The target is ribosome-binding factor A from Thermodesulfobacteriota.

Target sequence: MGIGYKRTVRVGDLILREISQMIIKGEIKDPRVSSVVLTGIKVTDDLSLARVYFTVMSDGIGKEEALIGLQSATGFIKRELWKRLGIKRIPDLRFEFDTVLEEGYRIDELIKGIKVE

Starting nanobody, numbered sequentially along the chain: EVQLVESGGGLVQPGGSLRLSCAASGFTIGDYFMSWVRQAPGKGLEWIGRIFLNGAANYNPSLKSLVTISRDNSKNTLYLQMNSLRAEDTATYYCARIPMSSGGGGYDLSAMDYWGQGTTVTVSS

Structure prediction before any mutation:
């Protein structure tokens, strides 16, 4: 439990930081990705899959267009991760719009109105 | 060792402005999601907003027009600019670090892994 659990957290942190830097530095040349903000990541215990959560902080690009951009860039992103991280296996990447960000935010607003213990 | 130290609190008149600072040590502030949270006397914790790795910020809608979160990576410091302050903004203000593995749901205040000690802002006429 200990080593595998800590490794999935470390791998997830590295992946999220590196993809975030690729987006911030404009290394992904798809304009649909330029307004993407990564909000979290979950990596499976066997390191086969990384679910990468995102939101869009721009009025001009919708979440569907951003998802298509991220999906089309997945091959490039995986190659860059492989080069930068030096690990034998990069998890498959699945980009998902962060609905928990919106739901969590709305729940917090309701709690403020009702009174939180 | 990870530490967060808030400063810049004090007494301010209604309608005034104040900038709070959160000095981070033991980690690079630009590598983490960071948050501001406040607690008015006798009240629960209220999330103010968070800053993402690219410097964009997301805010509590009730506070969005009054606050701005920023950071200076060269000083390893997070800021909260508050304008048009009201008596109801009297509170202790905390900065907190959000783990990236929270699955995008970093609104859960119990999931924040490090907190500062807080700085107190009093808005009084």
């Amino acid at each position: 439990m200990g080593i595998g659990y800590k490794r999935t957290v470390r791998v997830g942190d590295l992946i999220l930081r590196e993809i975030s830097q690729m987006i911030i530095k404009g290394e992904i040349k798809d304009p649909r990705v330029s307004s993407v903000v990564l909000t979290g990541i979950k990596v499976t215990d066997d390191l086969s899959l990384a679910r990468v959560y995102f939101t869009v902080m721009s009025d001009g690009i919708g979440k569907e267009e951003a998802l298509i951009g991220l999906q089309s860039a997945t091959g490039f992103i995986k190659r860059e991760l492989w080069k930068r991280l030096g690990i034998k296996r990069i998890p498959d990447l699945r980009f998902e719009f962060d609905t928990v960000l919106e739901e969590g935010y709305r729940i917090d607003e309701l709690i403020k109105g009702i009174k939180v213990e | 060792e990870v530490q967060l130290v808030e400063s810049g609190g004090g007494l301010v008149q209604p309608g005034g402005s104040l900038r709070l600072s959160c000095a981070a040590s033991g980690f690079t502030i630009g590598d983490y999601f960071m948050s501001w949270v406040r607690q008015a006397p006798g009240k629960g914790l209220e999330w103010i907003g968070r800053i993402f790795l690219n410097g964009a910020a997301n805010y509590n809608p009730s506070l969005k027009s009054l606050v701005t979160i920023s950071r200076d990576n060269s000083k390893n410091t997070l800021y909260l600019q508050m304008n048009s302050l009201r008596a109801e903004d009297t509170a202790t203000y905390y900065c907190a670090r959000i783990p990236m593995s929270s699955g995008g749901g970093g609104y859960d205040l119990s999931a924040m892994d490090y907190w500062g000690q807080g700085t107190t802002v009093t808005v009084s006429s």

Nothing here is measured in a laboratory: all structures and effects on binding are computed predictions.

Would D31R+Y107W, in CDR1 and CDR3, make the binder better?

Prediction: Probably not; it looks worse. In the starting design, our baseline, binder D31 rests against target R17. Binder Y107 lies on target L101, G104 and Y105 and hydrogen-bonds to the backbone of that leucine. The variant cannot be placed reliably on the target, so its contacts are unknown. Arginine facing arginine could be repulsive, and tryptophan lacks tyrosine's hydroxyl, but we cannot single out either edit. Both are dropped.

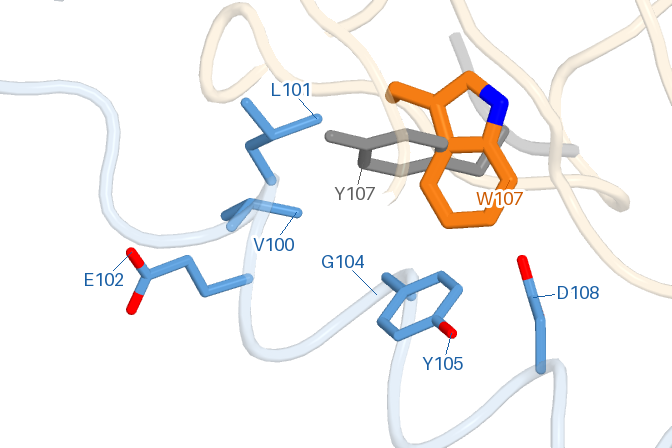
Y107W beside target L101, G104 and Y105, with the old side chain gray, the new one orange and target residues blue. Here and below, any dashes link polar atoms that lie close in one sampled model; the description keeps to bonds found in a majority of the models.

What's N58D, in CDR2, likely to do to binding?

Prediction: Likely nothing. Binder N58 only grazes target M57 and L101, while the aspartate settles against L101. The two side chains are similar in size, and a leucine offers the new charge no partner, which may explain why closer contact brings no clear benefit. The baseline stands.

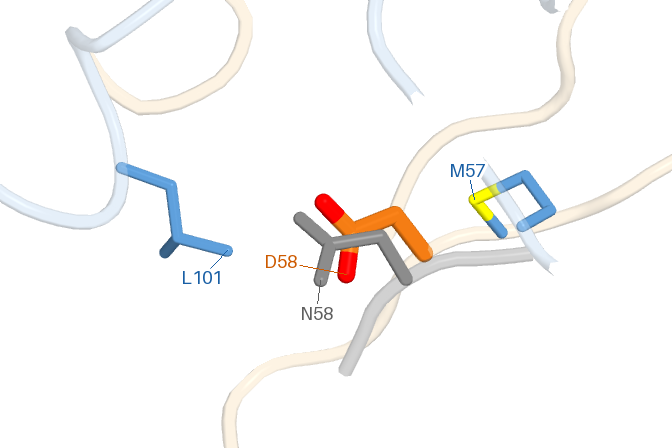
N58D near target M57 and L101.

Is M100L+G105A, both in CDR3, likely to make the binder stickier toward the target?

Prediction: Yes, likely much stickier. Binder M100 sits on L16 and R17 of a target helix; leucine keeps both and adds D13. Binder A105 brushes target V100, as the glycine does, and also L101. Hydrogen bonds appear elsewhere, from the backbone of binder D31 to target R17 and from binder S101 to target D13. The shorter, less flexible leucine may seat the loop more snugly on the helix, though the alanine could contribute too. This variant becomes the baseline.

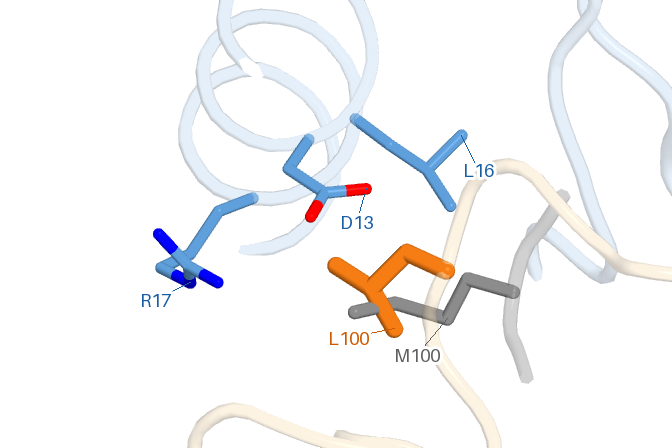
M100L against target D13, L16 and R17.

Is L100A+S101Y likely to strengthen binding?

Prediction: No, it probably weakens it greatly. At binder position 100, alanine still meets target D13 and L16 but no longer reaches R17. Next door, tyrosine spreads over target T8, V9, K42 and V43 and bonds to the V43 backbone. It keeps serine's backbone hydrogen bond to D13 but loses the side-chain one. The added surface apparently cannot repay these losses, and neither edit is kept.

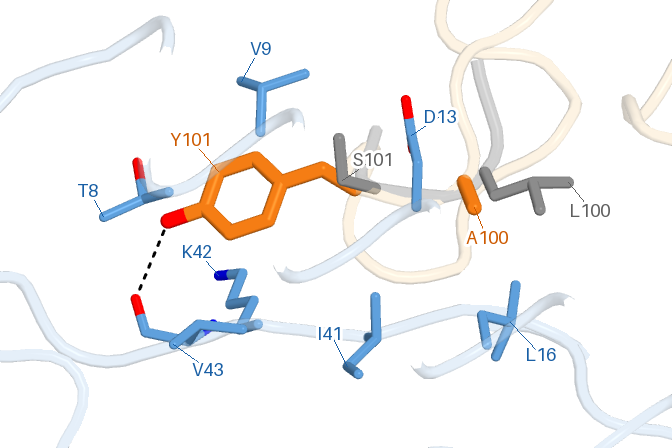
L100A+S101Y among target T8, V9, D13, L16, K42 and V43.

Could L100I+G103S cost the binder some of its grip on the target?

Prediction: Yes, the modelled grip loosens sharply. Isoleucine holds target L16 and R17 but lets go of D13, and binder S101 loses its side-chain bond to that aspartate. Binder position 103 trades a faint touch on target T39 for contact with Y53. Isoleucine branches closer to the backbone than leucine and may fit the helix poorly, although losing a flexible glycine could also matter. We keep the baseline.

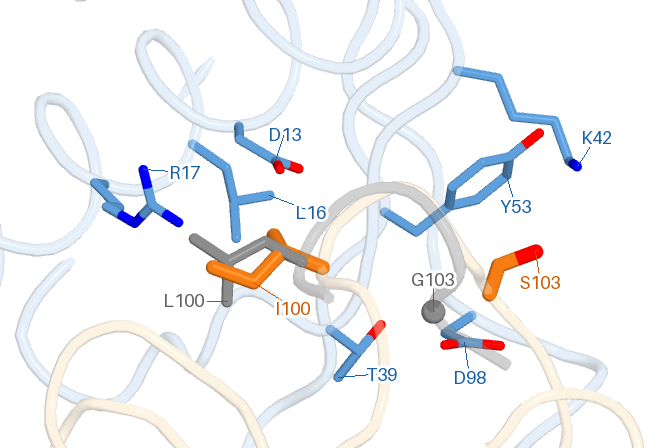
L100I+G103S with target D13, L16, R17, T39 and Y53.

Would S101W make the binder better?

Prediction: Probably not; it looks far worse. Tryptophan reaches target Y5 and V9 and preserves the backbone bond to target D13. Serine's side-chain bond to D13 disappears, however, and binder L100 also loses touch with that residue. This lone edit suggests that a small hydroxyl beside the carboxylate is worth more than a broad aromatic surface. Serine stays.

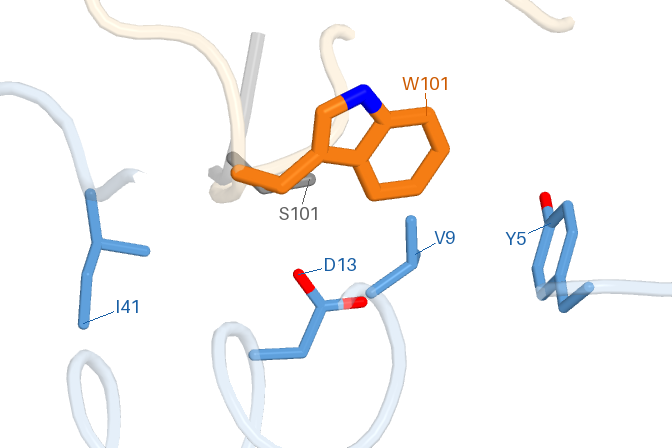
S101W near target Y5, V9, D13 and I41.

What's D31E+S101Y likely to do to binding?

Prediction: Likely diminish it. At binder position 31, glutamate reproduces aspartate's contact and backbone bond with target R17. At 101, tyrosine leans on target V9 and gives up serine's hydrogen bonds to D13. The contacts point toward the tyrosine as the cause, though the edits come together. Neither carries forward.

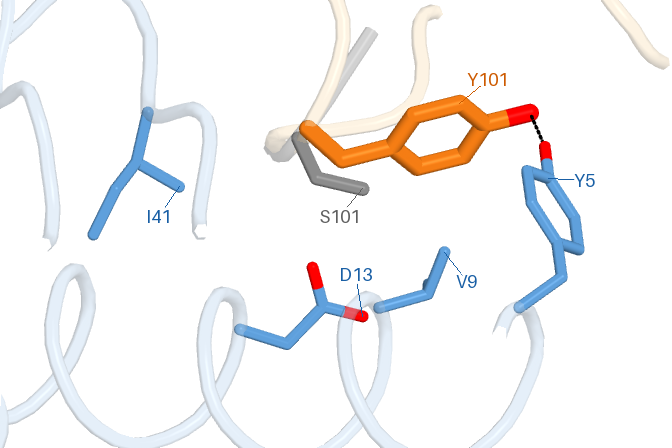
S101Y beside target Y5, V9, D13 and I41.

Is N54L+S101Y likely to make the binder stickier toward the target?

Prediction: No, likely far less sticky. In the baseline, binder N54 in CDR2 touches target I24, and binder S101 bonds to target D13. Leucine might seem a natural neighbor for isoleucine, but the variant yields no trustworthy arrangement of the complex, so contacts cannot explain the decline. The baseline is unchanged.

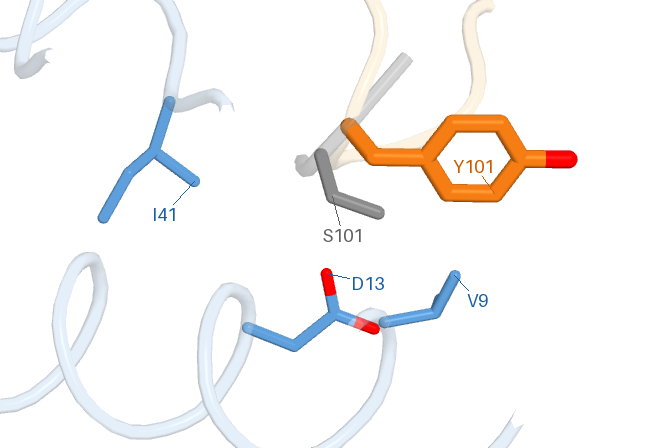
S101Y with target V9, D13 and I41.

Is F33H+A105G likely to strengthen binding?

Prediction: No, it probably weakens it severely. Binder F33 in CDR1 spans target L16 on the helix and T39 on a strand. Histidine keeps T39 and bonds to the backbone of target L38, but leaves L16. The restored glycine at binder position 105 only skims target D98. The binder shifts, gaining contacts that include a backbone pairing of its L100 with target I41, while its D31 and S101 lose their bonds to target R17 and D13. Phenylalanine's nonpolar ring may help hold the binder against the helix, but its effect is not isolated. Both edits are set aside.

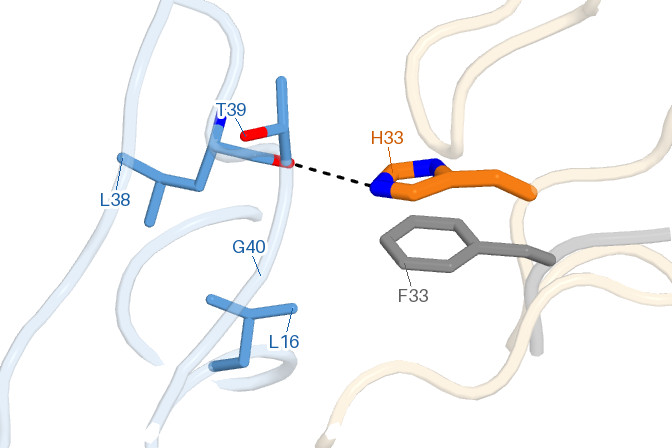
F33H among target L16, L38, T39 and G40.

Could S101Y+A105R cost the binder some of its grip?

Prediction: Yes, the grip is expected to loosen. Tyrosine contacts target V9, K42 and V43 and bonds to the V43 backbone, while serine's bonds to target D13 vanish. Arginine at binder position 105 is as peripheral as alanine, just grazing target V100. Again, new contacts seem a poor substitute for holding D13, and the baseline remains.

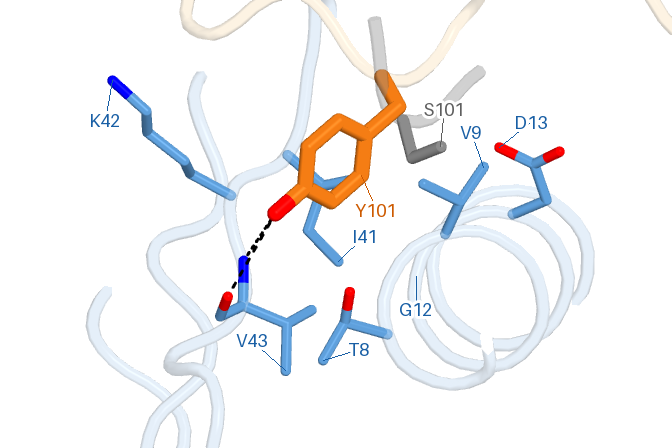
S101Y near target V9, D13, K42 and V43.

Would L100T+S101R make the binder better?

Prediction: Probably not; it looks much worse. Threonine hydrogen-bonds to target D13 and touches L16, but lacks leucine's close fit against D13 and R17. Arginine, despite its positive charge, makes no bond to D13 as serine does, and lies against target V9 instead. The binder also shifts. Shape seems to matter more here than simply pairing opposite charges, and both edits are dropped.

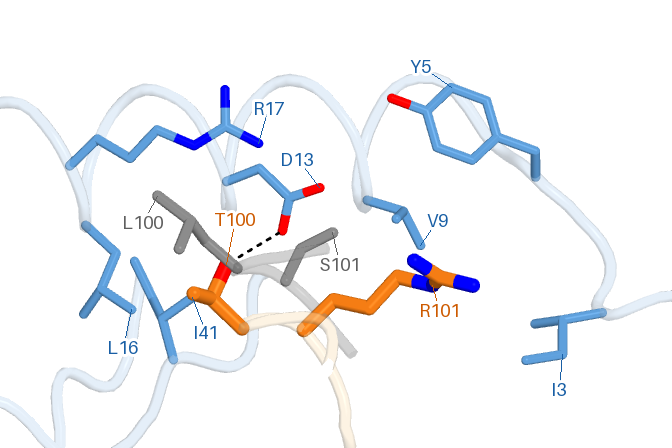
L100T+S101R with target V9, D13, L16 and R17.

What's G104P, in CDR3, likely to do to binding?

Prediction: Likely enhance it. Binder G104 makes only glancing contact with target T39, D98 and V100, whereas proline nestles against target Y53 and V100. Elsewhere in the loop, L100 pairs its backbone with that of target I41, S101 meets target V9, and Y107 meets target V100. Proline's ring supplies nonpolar surface and restricts the backbone, plausibly holding the loop in a shape that fits. G104P joins M100L+G105A in the baseline.

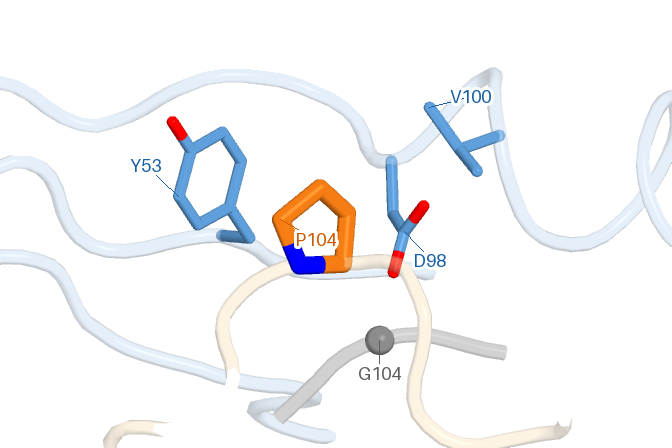
G104P beside target Y53, D98 and V100.

Is D31E alone likely to make the binder stickier?

Prediction: No, likely unchanged. Either acidic residue lies against target R17 and bonds to it through the binder's backbone, an interaction that need not depend on side-chain length. Binder Y107 slips off target V100 at no evident cost. Aspartate stays.

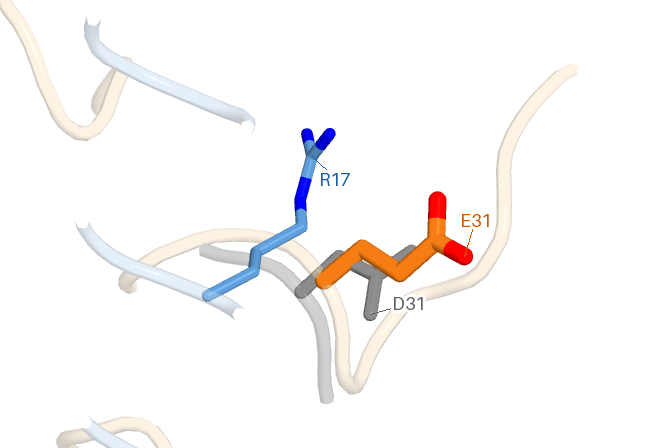
D31E next to target R17.

Is A105T likely to strengthen binding?

Prediction: No, probably neutral. Binder A105 scarcely reaches target V100, and threonine makes no lasting contact with the target. Its added hydroxyl and methyl groups appear to have nothing to engage there, so the baseline keeps alanine.

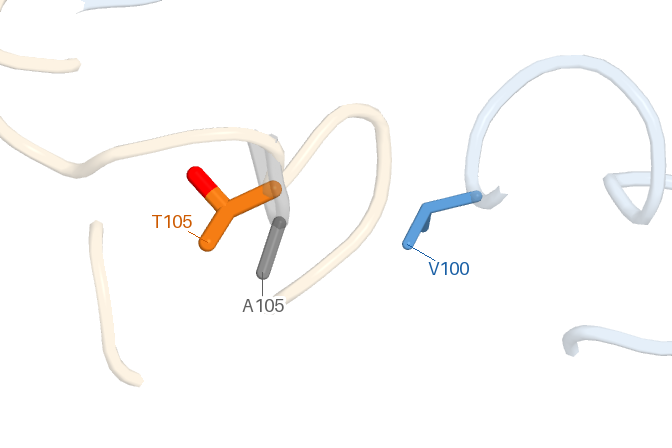
A105T near target V100.

Could N58D, made on the present baseline, cost the binder some of its grip?

Prediction: No, the computed grip stays about as before. Binder N58 now rests on target L101, and aspartate does the same. This contact seems indifferent to the choice of amide or carboxylate, and the edit is not adopted.

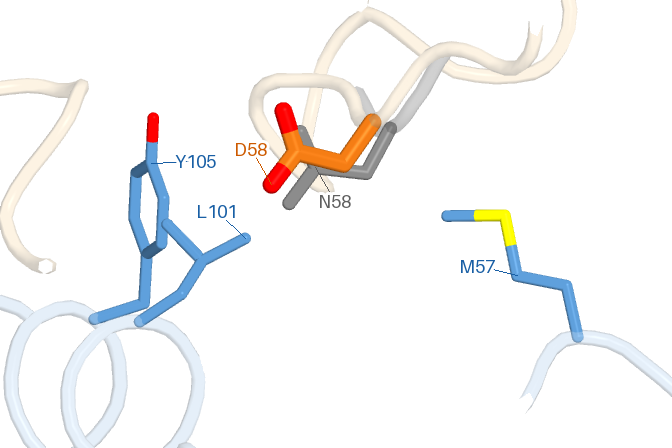
N58D with target M57, L101 and Y105.

Would P104V make the binder better?

Prediction: Probably not; it looks worse. Valine keeps proline's contact with target Y53 but exchanges V100 for K42. The binder shifts, bringing its F52 onto target L101 and breaking the backbone bond between its L100 and target I41. Since valine is also small and nonpolar, proline's advantage probably involves its constraint on the loop. Proline is retained.

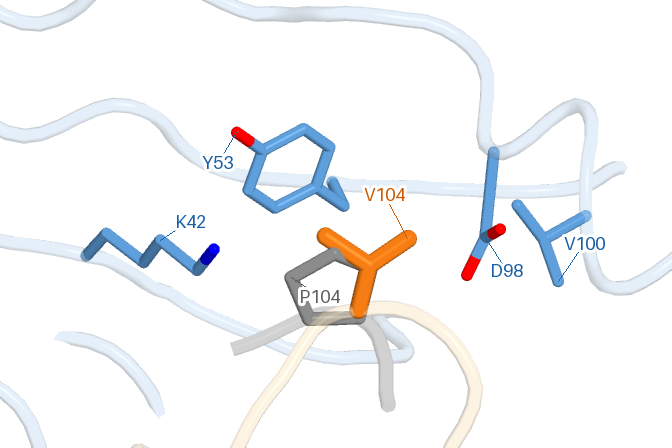
P104V among target K42, Y53, D98 and V100.

What's I98T+P99L, at the start of CDR3, likely to do to binding?

Prediction: Likely enhance it. Neither original residue engages the target steadily, nor does the new threonine, but binder L99 lies against Y5 in a target loop. Binder D113 also gains contact and a hydrogen bond with Y5, and binder S102 pairs its backbone with that of target I41. Leucine suits an aromatic neighbor, and removing this proline may let CDR3 settle along the strand. The threonine could help indirectly, so the credit belongs to the pair, and both are kept.

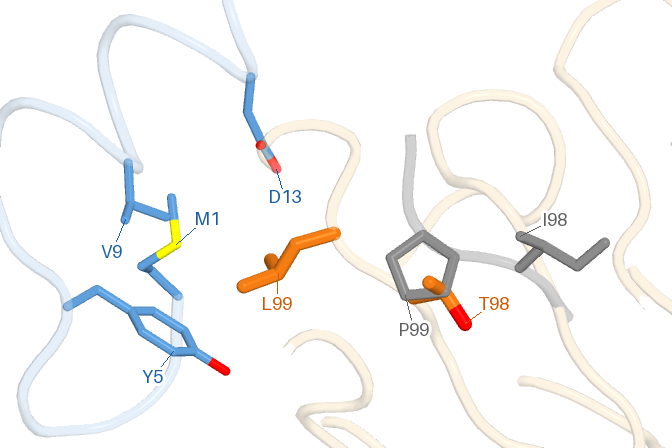
I98T+P99L with target M1, Y5, V9 and D13.

The best design overall carries I98T+P99L+M100L+G104P+G105A. It is predicted to bind far better than the start, with a confidently modelled interface.

Final sequence: EVQLVESGGGLVQPGGSLRLSCAASGFTIGDYFMSWVRQAPGKGLEWIGRIFLNGAANYNPSLKSLVTISRDNSKNTLYLQMNSLRAEDTATYYCARTLLSSGPAGYDLSAMDYWGQGTTVTVSS

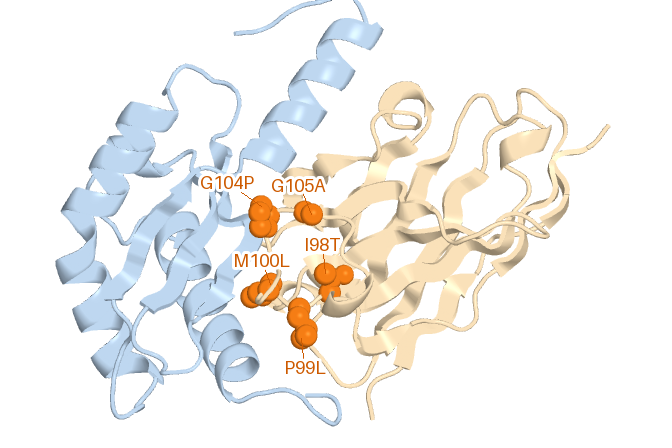
The whole final complex, with the target pale blue, the binder pale orange and side chains that differ from the start as orange spheres.

So what does this target want from a binder? The predictions favor a CDR3 that fits the target helix at D13, L16 and R17 while pairing its backbone with the strand at I41. In the binder, that means leucine at 100 for nonpolar contact, serine at 101 to offer target D13 a small hydrogen-bond donor, and proline at 104 against target Y53 and V100. Binder L99, introduced with T98, extends the interface to target Y5 alongside binder D113.

Around this core, the favored design places its aromatic F33 on target L16 and T39, and an acidic residue at 31 beside target R17. Its CDR2 adds F52 on target V37 and T39, L53 on target R17 and S20, and N54 on target I24. There is room for glutamate at binder position 31, aspartate at 58 or threonine at 105.

The predictions argue against bulky side chains at binder position 101 and valine at 104. Alanine, isoleucine or threonine at 100 and histidine at 33 also fare poorly, though each appears only with another edit. Above all, they favor keeping the serine's hydrogen bond to target D13 over gaining surface at its expense.